Side-chain preferences of an antibody Fv against a Rokubacteria copper-binding protein

A surface that mixes methionines, acidic side chains and glycine-containing loops poses an awkward chemical problem. A binder must cover the nonpolar groups while compensating every carboxylate and peptide group that it strips of water. The target here, a copper-binding protein from unclassified Candidatus Rokubacteria, presents such a surface to an antibody Fv. All structures and changes in binding below come from computation rather than measurement.

Target sequence: MVRPAAYEVRGEVVARAAPDLLLIRHQAVTALGMGAMEMMAVRGAPATLDAAHVSPGDRVRLAVRATGDEISLVWIERER

Starting design: VH: EVTLKESGPALVKPTQTLTLTCTFSGFSLDKPRVGIGWIRQPPGKALEWLANIYIADIQKYNPSLKNRLTISKDTSKNQVVLTMTNMDPVDTATYYCARQLWSYFAVWGQGTMVTVSS VL: DIQMTQSPSSLSASVGDRVTITCLASEDIDNSLAWYQQKPGKAPKLLIYAADKLQSGVPSRFSGSGSGTDYTLTISSLQPEDFATYYCQQLVKVPYTFGGGTKVEIK

Predicted complex (target, then binder):
Amino acid sequence: MVRPAAYEVRGEVVARAAPDLLLIRHQAVTALGMGAMEMMAVRGAPATLDAAHVSPGDRVRLAVRATGDEISLVWIERER
Amino acid sequence: EVTLKESGPALVKPTQTLTLTCTFSGFSLDKPRVGIGWIRQPPGKALEWLANIYIADIQKYNPSLKNRLTISKDTSKNQVVLTMTNMDPVDTATYYCARQLWSYFAVWGQGTMVTVSS
Amino acid sequence: DIQMTQSPSSLSASVGDRVTITCLASEDIDNSLAWYQQKPGKAPKLLIYAADKLQSGVPSRFSGSGSGTDYTLTISSLQPEDFATYYCQQLVKVPYTFGGGTKVEIK
């Protein structure tokens, strides 16, 4: 079994759109072929997102995996 | 395989509201990477972005047309609907819907020509 | 709004020529740029995403380069099927603006 690589992203929280969905404005992630975007949606466990205590406007650092059309959260940290 | 097809009236009178439907298949709008956008092209002119819709009903609009545009989705029907109010002859164009992956439009519908005239 | 200035607006070229089309953004778009090809009566087709990534199924004679505000689409050896209009688009900031297009015609 091969795990998809995790990629580190830095950005700003735009919104928590659902208990398991976080919207991030981010810098380019060249390894994923992603330019900078106003918004990236990341799916994460509700408990993980609750524990992160993030709010709109917070700067964050996170790791994500892309599998098909999904972007899944591995970890997230508020930077300030 | 991903497909999108635009449908709506070919002729609209000035001041009327245009309603366009994008029927899609082969993907879901409940995925983080996926959006559907509308782009138009007047005859012989450049492309103009109108609006996008994403997961969690996130909507983006071209600010120059924001008061005239509404985008919505019906995931049970695999449809996205664009309405544009107060149509004018300068709005005559081919209207496309397209599937957005992240920051680019990878798959486009064939387009539907809308003529606005008396 | 971010303005995308595309040049030239048209060009004439022969089969086998190297063709270069440029797109200048009015502010840094951080490689959030796509290139599209459009033939008459057809929908646009994505060629290049993220400034320099080739879309699946697109011939390798197409390449993208650039950074910041200056971006380039290159066709290394023009083929008969490449006569079309080409558009750039930035996707970093709403409104997601397109360039004015470059029409490539047979000489």

Numbering is sequential along each chain. Binder residues are labelled VH or VL, and unlabelled residues belong to the target. Each variant is built on and compared with the current lead, initially the starting design.

The first variant is VH P32→A/VH R33→H/VL S32→G. The proline rests against A41, E70 and I71, the arginine hydrogen-bonds to the G68 and D69 backbones, and the serine to that of A36. The predicted interaction suffers. No reliable pose emerges, and the loss cannot be assigned to any one substitution.

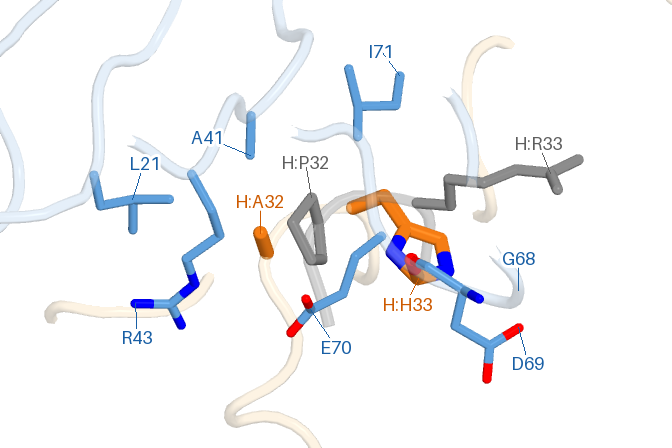
VH P32→A/VH R33→H near A41, D69, E70 and I71, with old side chains gray, new ones orange and target residues blue. These views use one predicted model apiece and draw its polar contacts as dashes; the text follows the consensus of the predictions, so the two can differ.

VH R33→K exchanges the same arginine, which also lies against D69 and I71, for another cation. This form is predicted to grip the target more tightly and becomes the current lead. Lysine keeps those contacts but lacks the G68 bond in this model, while VH P32 reaches R43 and VH Y54 reaches M39. A slimmer side chain may let its neighbours settle closer.

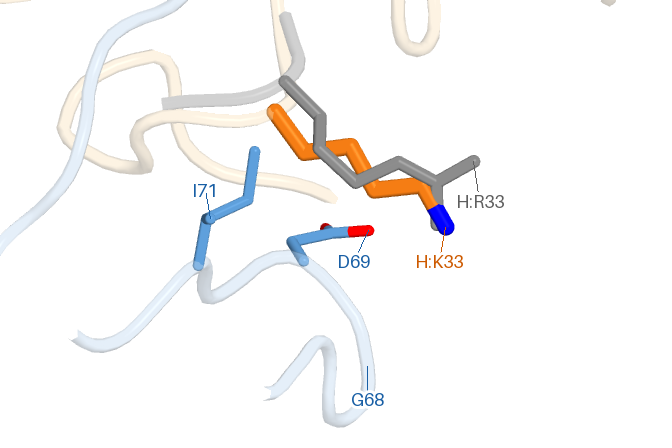
VH R33→K beside G68, D69 and I71.

VH P32→T replaces the proline touching A41, R43, E70 and I71. It is expected to leave the binder holding more tightly, and is carried forward. Threonine lies along A41, V42 and R43 and hydrogen-bonds to E70 and the I71 backbone, while VH K33 now bonds to G68. These polar contacts apparently outweigh a lost salt bridge between VH K31 and E70.

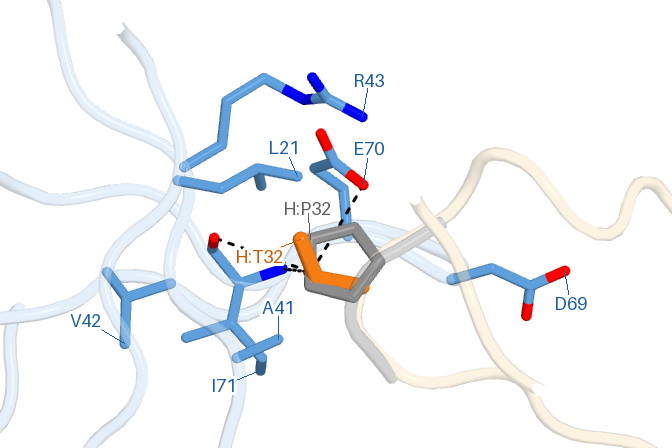
VH P32→T among A41, V42, R43, E70 and I71.

VH T32→S/VH K33→L/VL V92→L changes that threonine, the lysine spanning G68 to I71, and a valine contacting A36 and E38. What follows for predicted binding is impairment. The pose shifts, and although the serine and VH leucine still bond to E70 and D69 respectively, VH R99 loses its salt bridge to D69. That loss may contribute, but the individual effects are entangled.

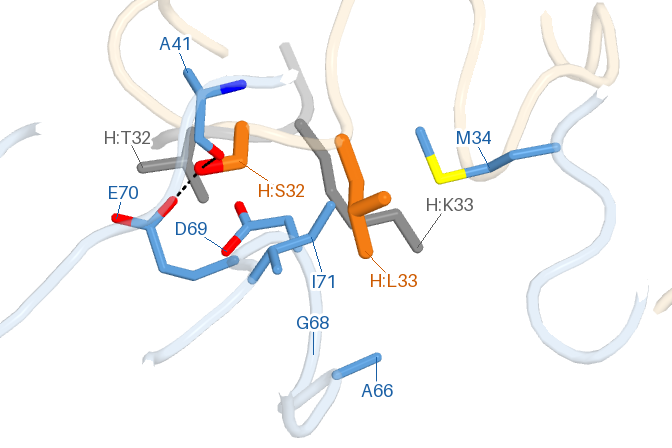
VH T32→S/VH K33→L near A41, D69, E70 and I71.

VL V92→I enlarges the valine that touches A36 and pairs with the E38 backbone. It neither helps nor hurts computed binding, so valine stays. In a shifted pose, isoleucine only grazes the target and VL S32 loses its A36 bond, perhaps offset by the return of the salt bridge from VH K31 to E70.

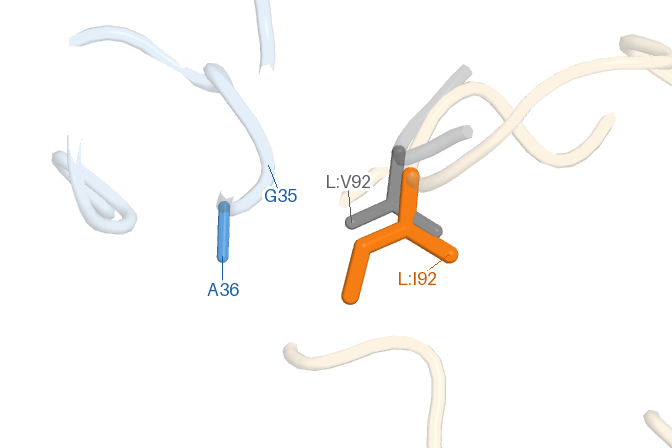
VL V92→I near G35 and A36, with the old binder superimposed on the new pose.

VL S32→Y replaces a serine that sits against G35 and A36 and bonds to the latter's backbone. Per the model, this probably lowers affinity. Tyrosine reaches widely, bonding to the V29, T30 and M34 backbones, but VL contacts with A36 and E38 are lost. The ring seems to gain its partners at the expense of more useful ones.

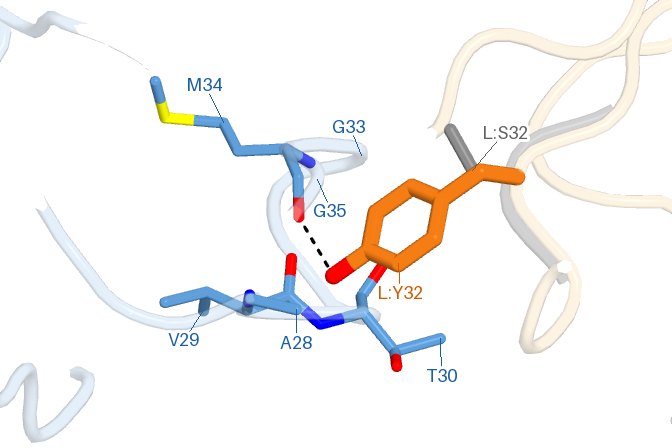
VL S32→Y near V29, T30 and M34, with the old binder superimposed on the new pose.

VH T32→S, now alone, removes a methyl group from the threonine lying along A41, V42 and R43. The modelled interaction suffers. Serine preserves the hydrogen bonds to E70 and I71 but no longer touches V42 or R43, suggesting that the methyl supplies packing that a hydroxyl cannot.

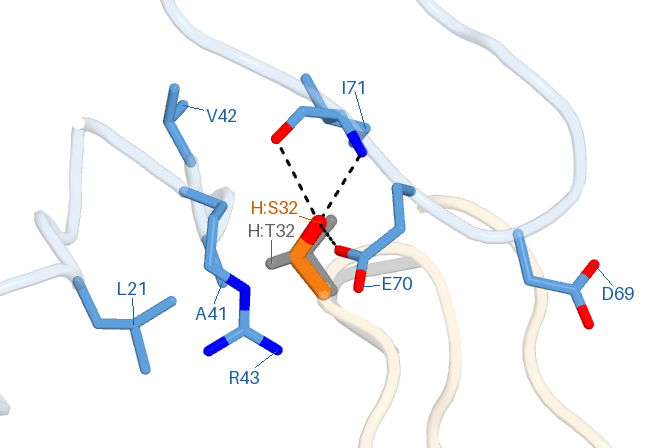
VH T32→S among A41, V42, R43, E70 and I71.

VH K33→Y puts an aromatic ring in place of the lysine that contacts G68 through I71. This form is predicted to grip far less tightly. Its placement is uncertain, but a broad, rigid ring may fit poorly where a flexible chain lies comfortably.

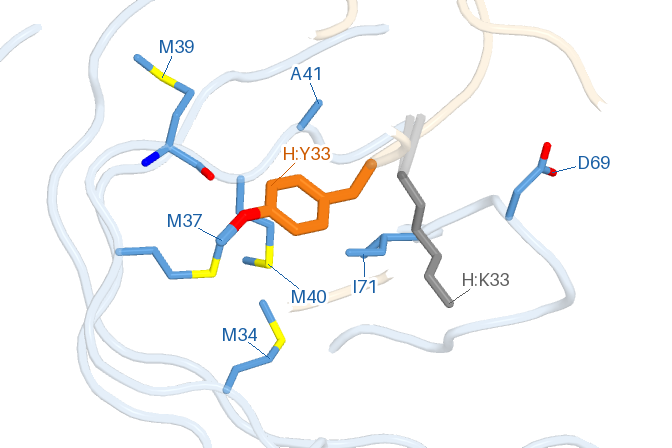
VH K33→Y with M37, M39, D69 and I71.

VH T32→Q/VH V34→Y/VH I55→D alters the threonine bonded to E70 and I71, a valine against D69 and an isoleucine against L21. The binder is expected to hold much more weakly, and no dependable pose results. Crowding and a charge beside nonpolar L21 are plausible but inseparable causes.

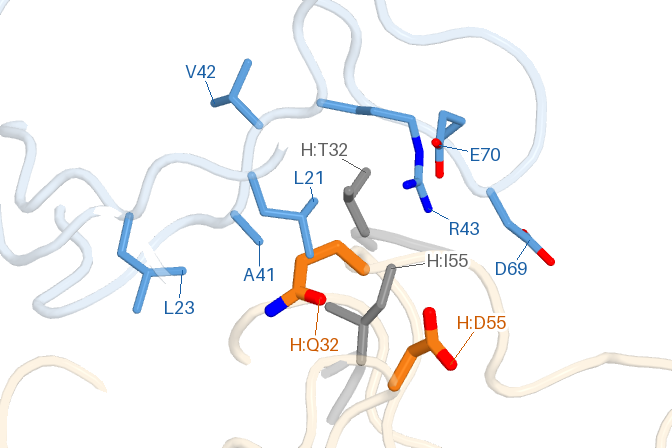
VH T32→Q/VH I55→D near L21, L23 and E70, with the variant superimposed on the earlier pose.

VH T32→F/VL S32→L/VL A50→Q replaces the same threonine, the serine bonded to A36, and an alanine skimming G33 to G35. The computed consequence is severe impairment. The complex cannot be modelled with confidence, though added bulk and the removal of hydroxyls could both contribute.

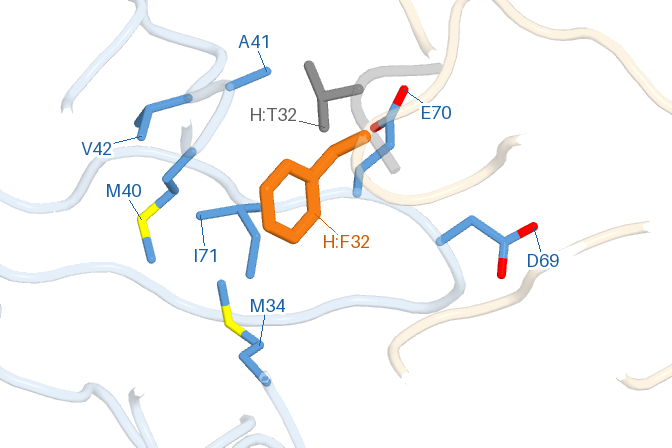
VH T32→F with A41, V42, E70 and I71.

VL V94→S changes a residue that bonds to E38 through its backbone alone. The substitution helps predicted binding and joins the current lead. Serine keeps that bond and adds a side-chain bond to E38, while VH W102 gains contact with L32. A small hydroxyl probably suits the neighbouring carboxylate better than a hydrocarbon does.

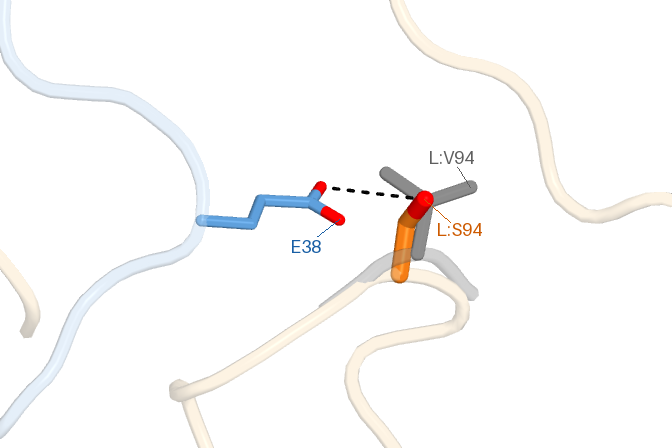
VL V94→S beside E38.

VL S32→M lengthens the residue next to G35 and A36 and removes its hydroxyl. Modelled affinity falls sharply. Methionine touches only G33, the A36 bond disappears and the pose moves. Together with the tyrosine result, this implies that the target loop is best met by a small side chain.

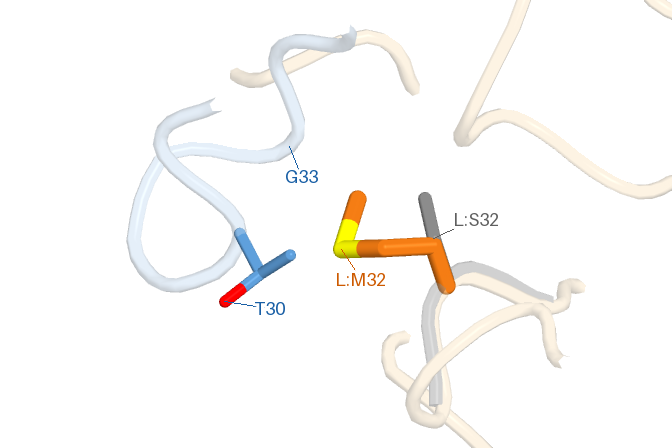
VL S32→M near T30 and G33, with the old binder superimposed on the new pose.

VH W102→G/VH S103→W/VL D30→Y replaces a tryptophan against L32, M34 and I71, a serine against M37, and an aspartate bonded to the A28 and A36 backbones. The predicted interaction suffers greatly. Without a trustworthy pose, the effect of removing one ring cannot be distinguished from that of introducing the others.

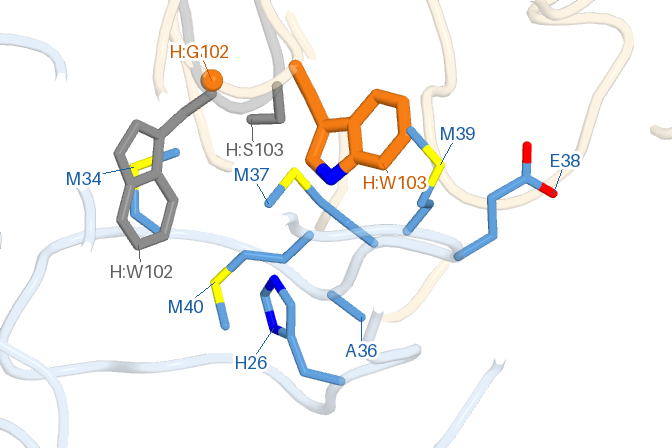
VH W102→G/VH S103→W near M34, M37 and M40, with the variant superimposed on the earlier pose.

VH I58→M/VL K53→F/VL S94→T changes an isoleucine on L23 and M39, a lysine on G33, and the serine bonded to E38. This form is computed to grip less tightly. Methionine and phenylalanine keep their predecessors' partners, but threonine scarcely meets E38, and VL Y96 also loses its bond to that glutamate. Poorer pairing with E38 is a likely, though not isolated, cause.

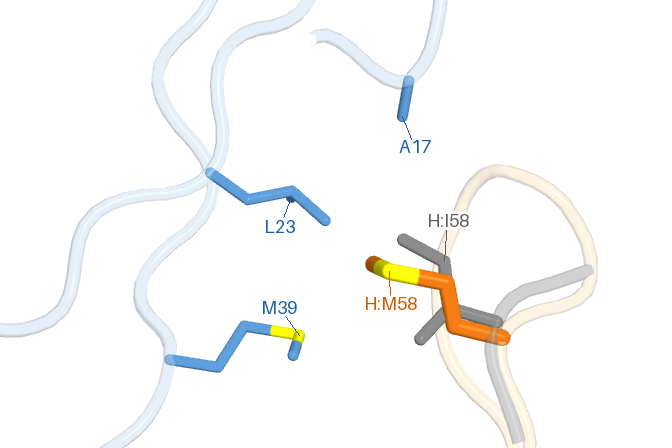
VH I58→M near A17, L23 and M39.

VH A56→L extends an alanine that only brushes L21. The expected result is weaker binding. Leucine reaches both A17 and L21, yet VH T32 loses contact with R43. The added bulk may disturb packing nearby, although the contacts do not clearly explain the result.

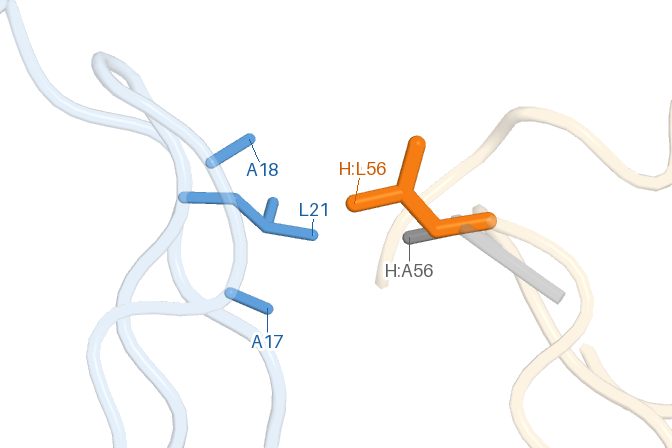
VH A56→L beside A17, A18 and L21.

VH K33→D reverses the charge of the lysine lying along D69, E70 and I71. Predicted binding is impaired. Aspartate retains the backbone pairing with D69 but gives up the G68 bond and the E70 contact, and it is probably repelled by this acidic stretch.

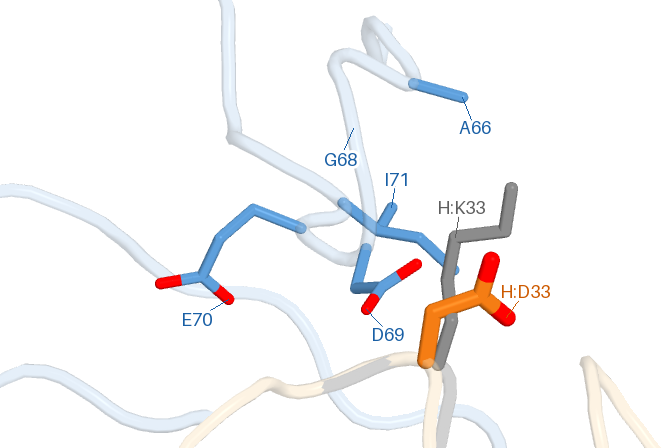
VH K33→D near G68, D69, E70 and I71.

VH K33→L/VH W102→G/VH S103→N replaces that lysine, the tryptophan on L32, M34 and I71, and the serine on M37. The combination helps computed binding and becomes the current lead. Leucine keeps the D69 backbone bond and rests on D69 and I71, glycine hardly meets the target, and asparagine contacts M37. VH T32 gains packing against E70, and VH L101 against D69. Removing the ring may allow closer seating, but no substitution can be credited alone, and both the leucine and the glycine also occur in variants that fare worse.

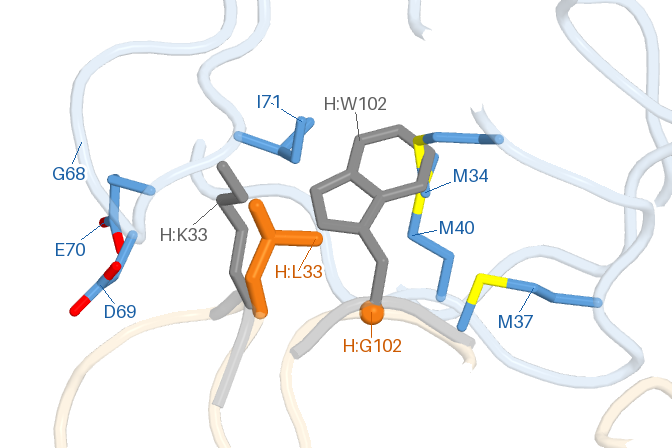
VH K33→L/VH W102→G near M34, M37, D69 and I71.

VH D30→E lengthens an acidic residue whose backbone bonds to R43. Per the model, affinity is probably unaltered, so aspartate stays. Glutamate makes the same bond, which presumably depends little on side-chain length.

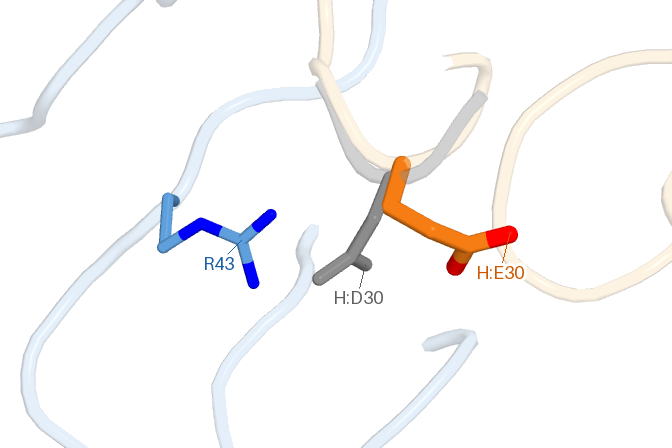
VH D30→E beside R43.

The best design overall carries VH P32→T/VH R33→L/VH W102→G/VH S103→N/VL V94→S. It is predicted to bind far better than the starting design, and its interface is modelled with confidence.

Final design: VH: EVTLKESGPALVKPTQTLTLTCTFSGFSLDKTLVGIGWIRQPPGKALEWLANIYIADIQKYNPSLKNRLTISKDTSKNQVVLTMTNMDPVDTATYYCARQLGNYFAVWGQGTMVTVSS VL: DIQMTQSPSSLSASVGDRVTITCLASEDIDNSLAWYQQKPGKAPKLLIYAADKLQSGVPSRFSGSGSGTDYTLTISSLQPEDFATYYCQQLVKSPYTFGGGTKVEIK

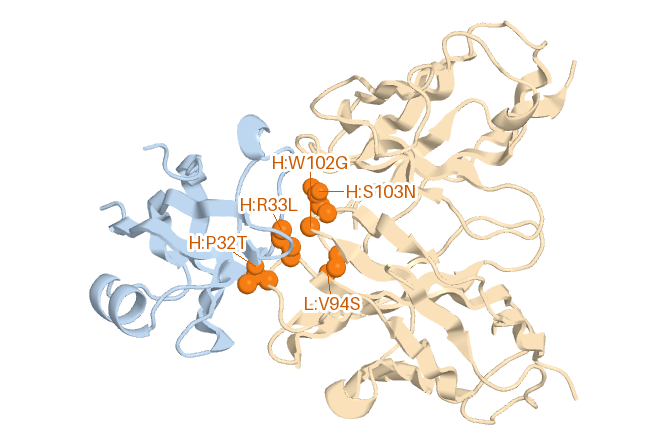
The whole final complex, with the target pale blue, the binder pale orange and side chains that differ from the start as orange spheres.

The predictions favor compact hydroxyl side chains at the positions that carry the interface. VH 32 prefers threonine, which combines bonds to E70 and I71 with packing along A41 to R43. Serine is preferred at VL 32, facing the A36 backbone, and at VL 94, facing E38. VH 33 pairs with the D69 backbone and accepts lysine or, alongside VH G102 and VH N103, leucine. Around these, the best design retains salt bridges from VH R99 to D69 and VH K60 to E38, and nonpolar cover of L21, L23 and M39 by VH Y54, VH I55 and VH I58, although none of these is tested alone.

The predictions disfavor large side chains at VL 32, tyrosine or aspartate at VH 33, leucine at VH 56, and loss of the threonine methyl at VH 32. On this surface, they reward a well-placed hydrogen bond more reliably than added bulk.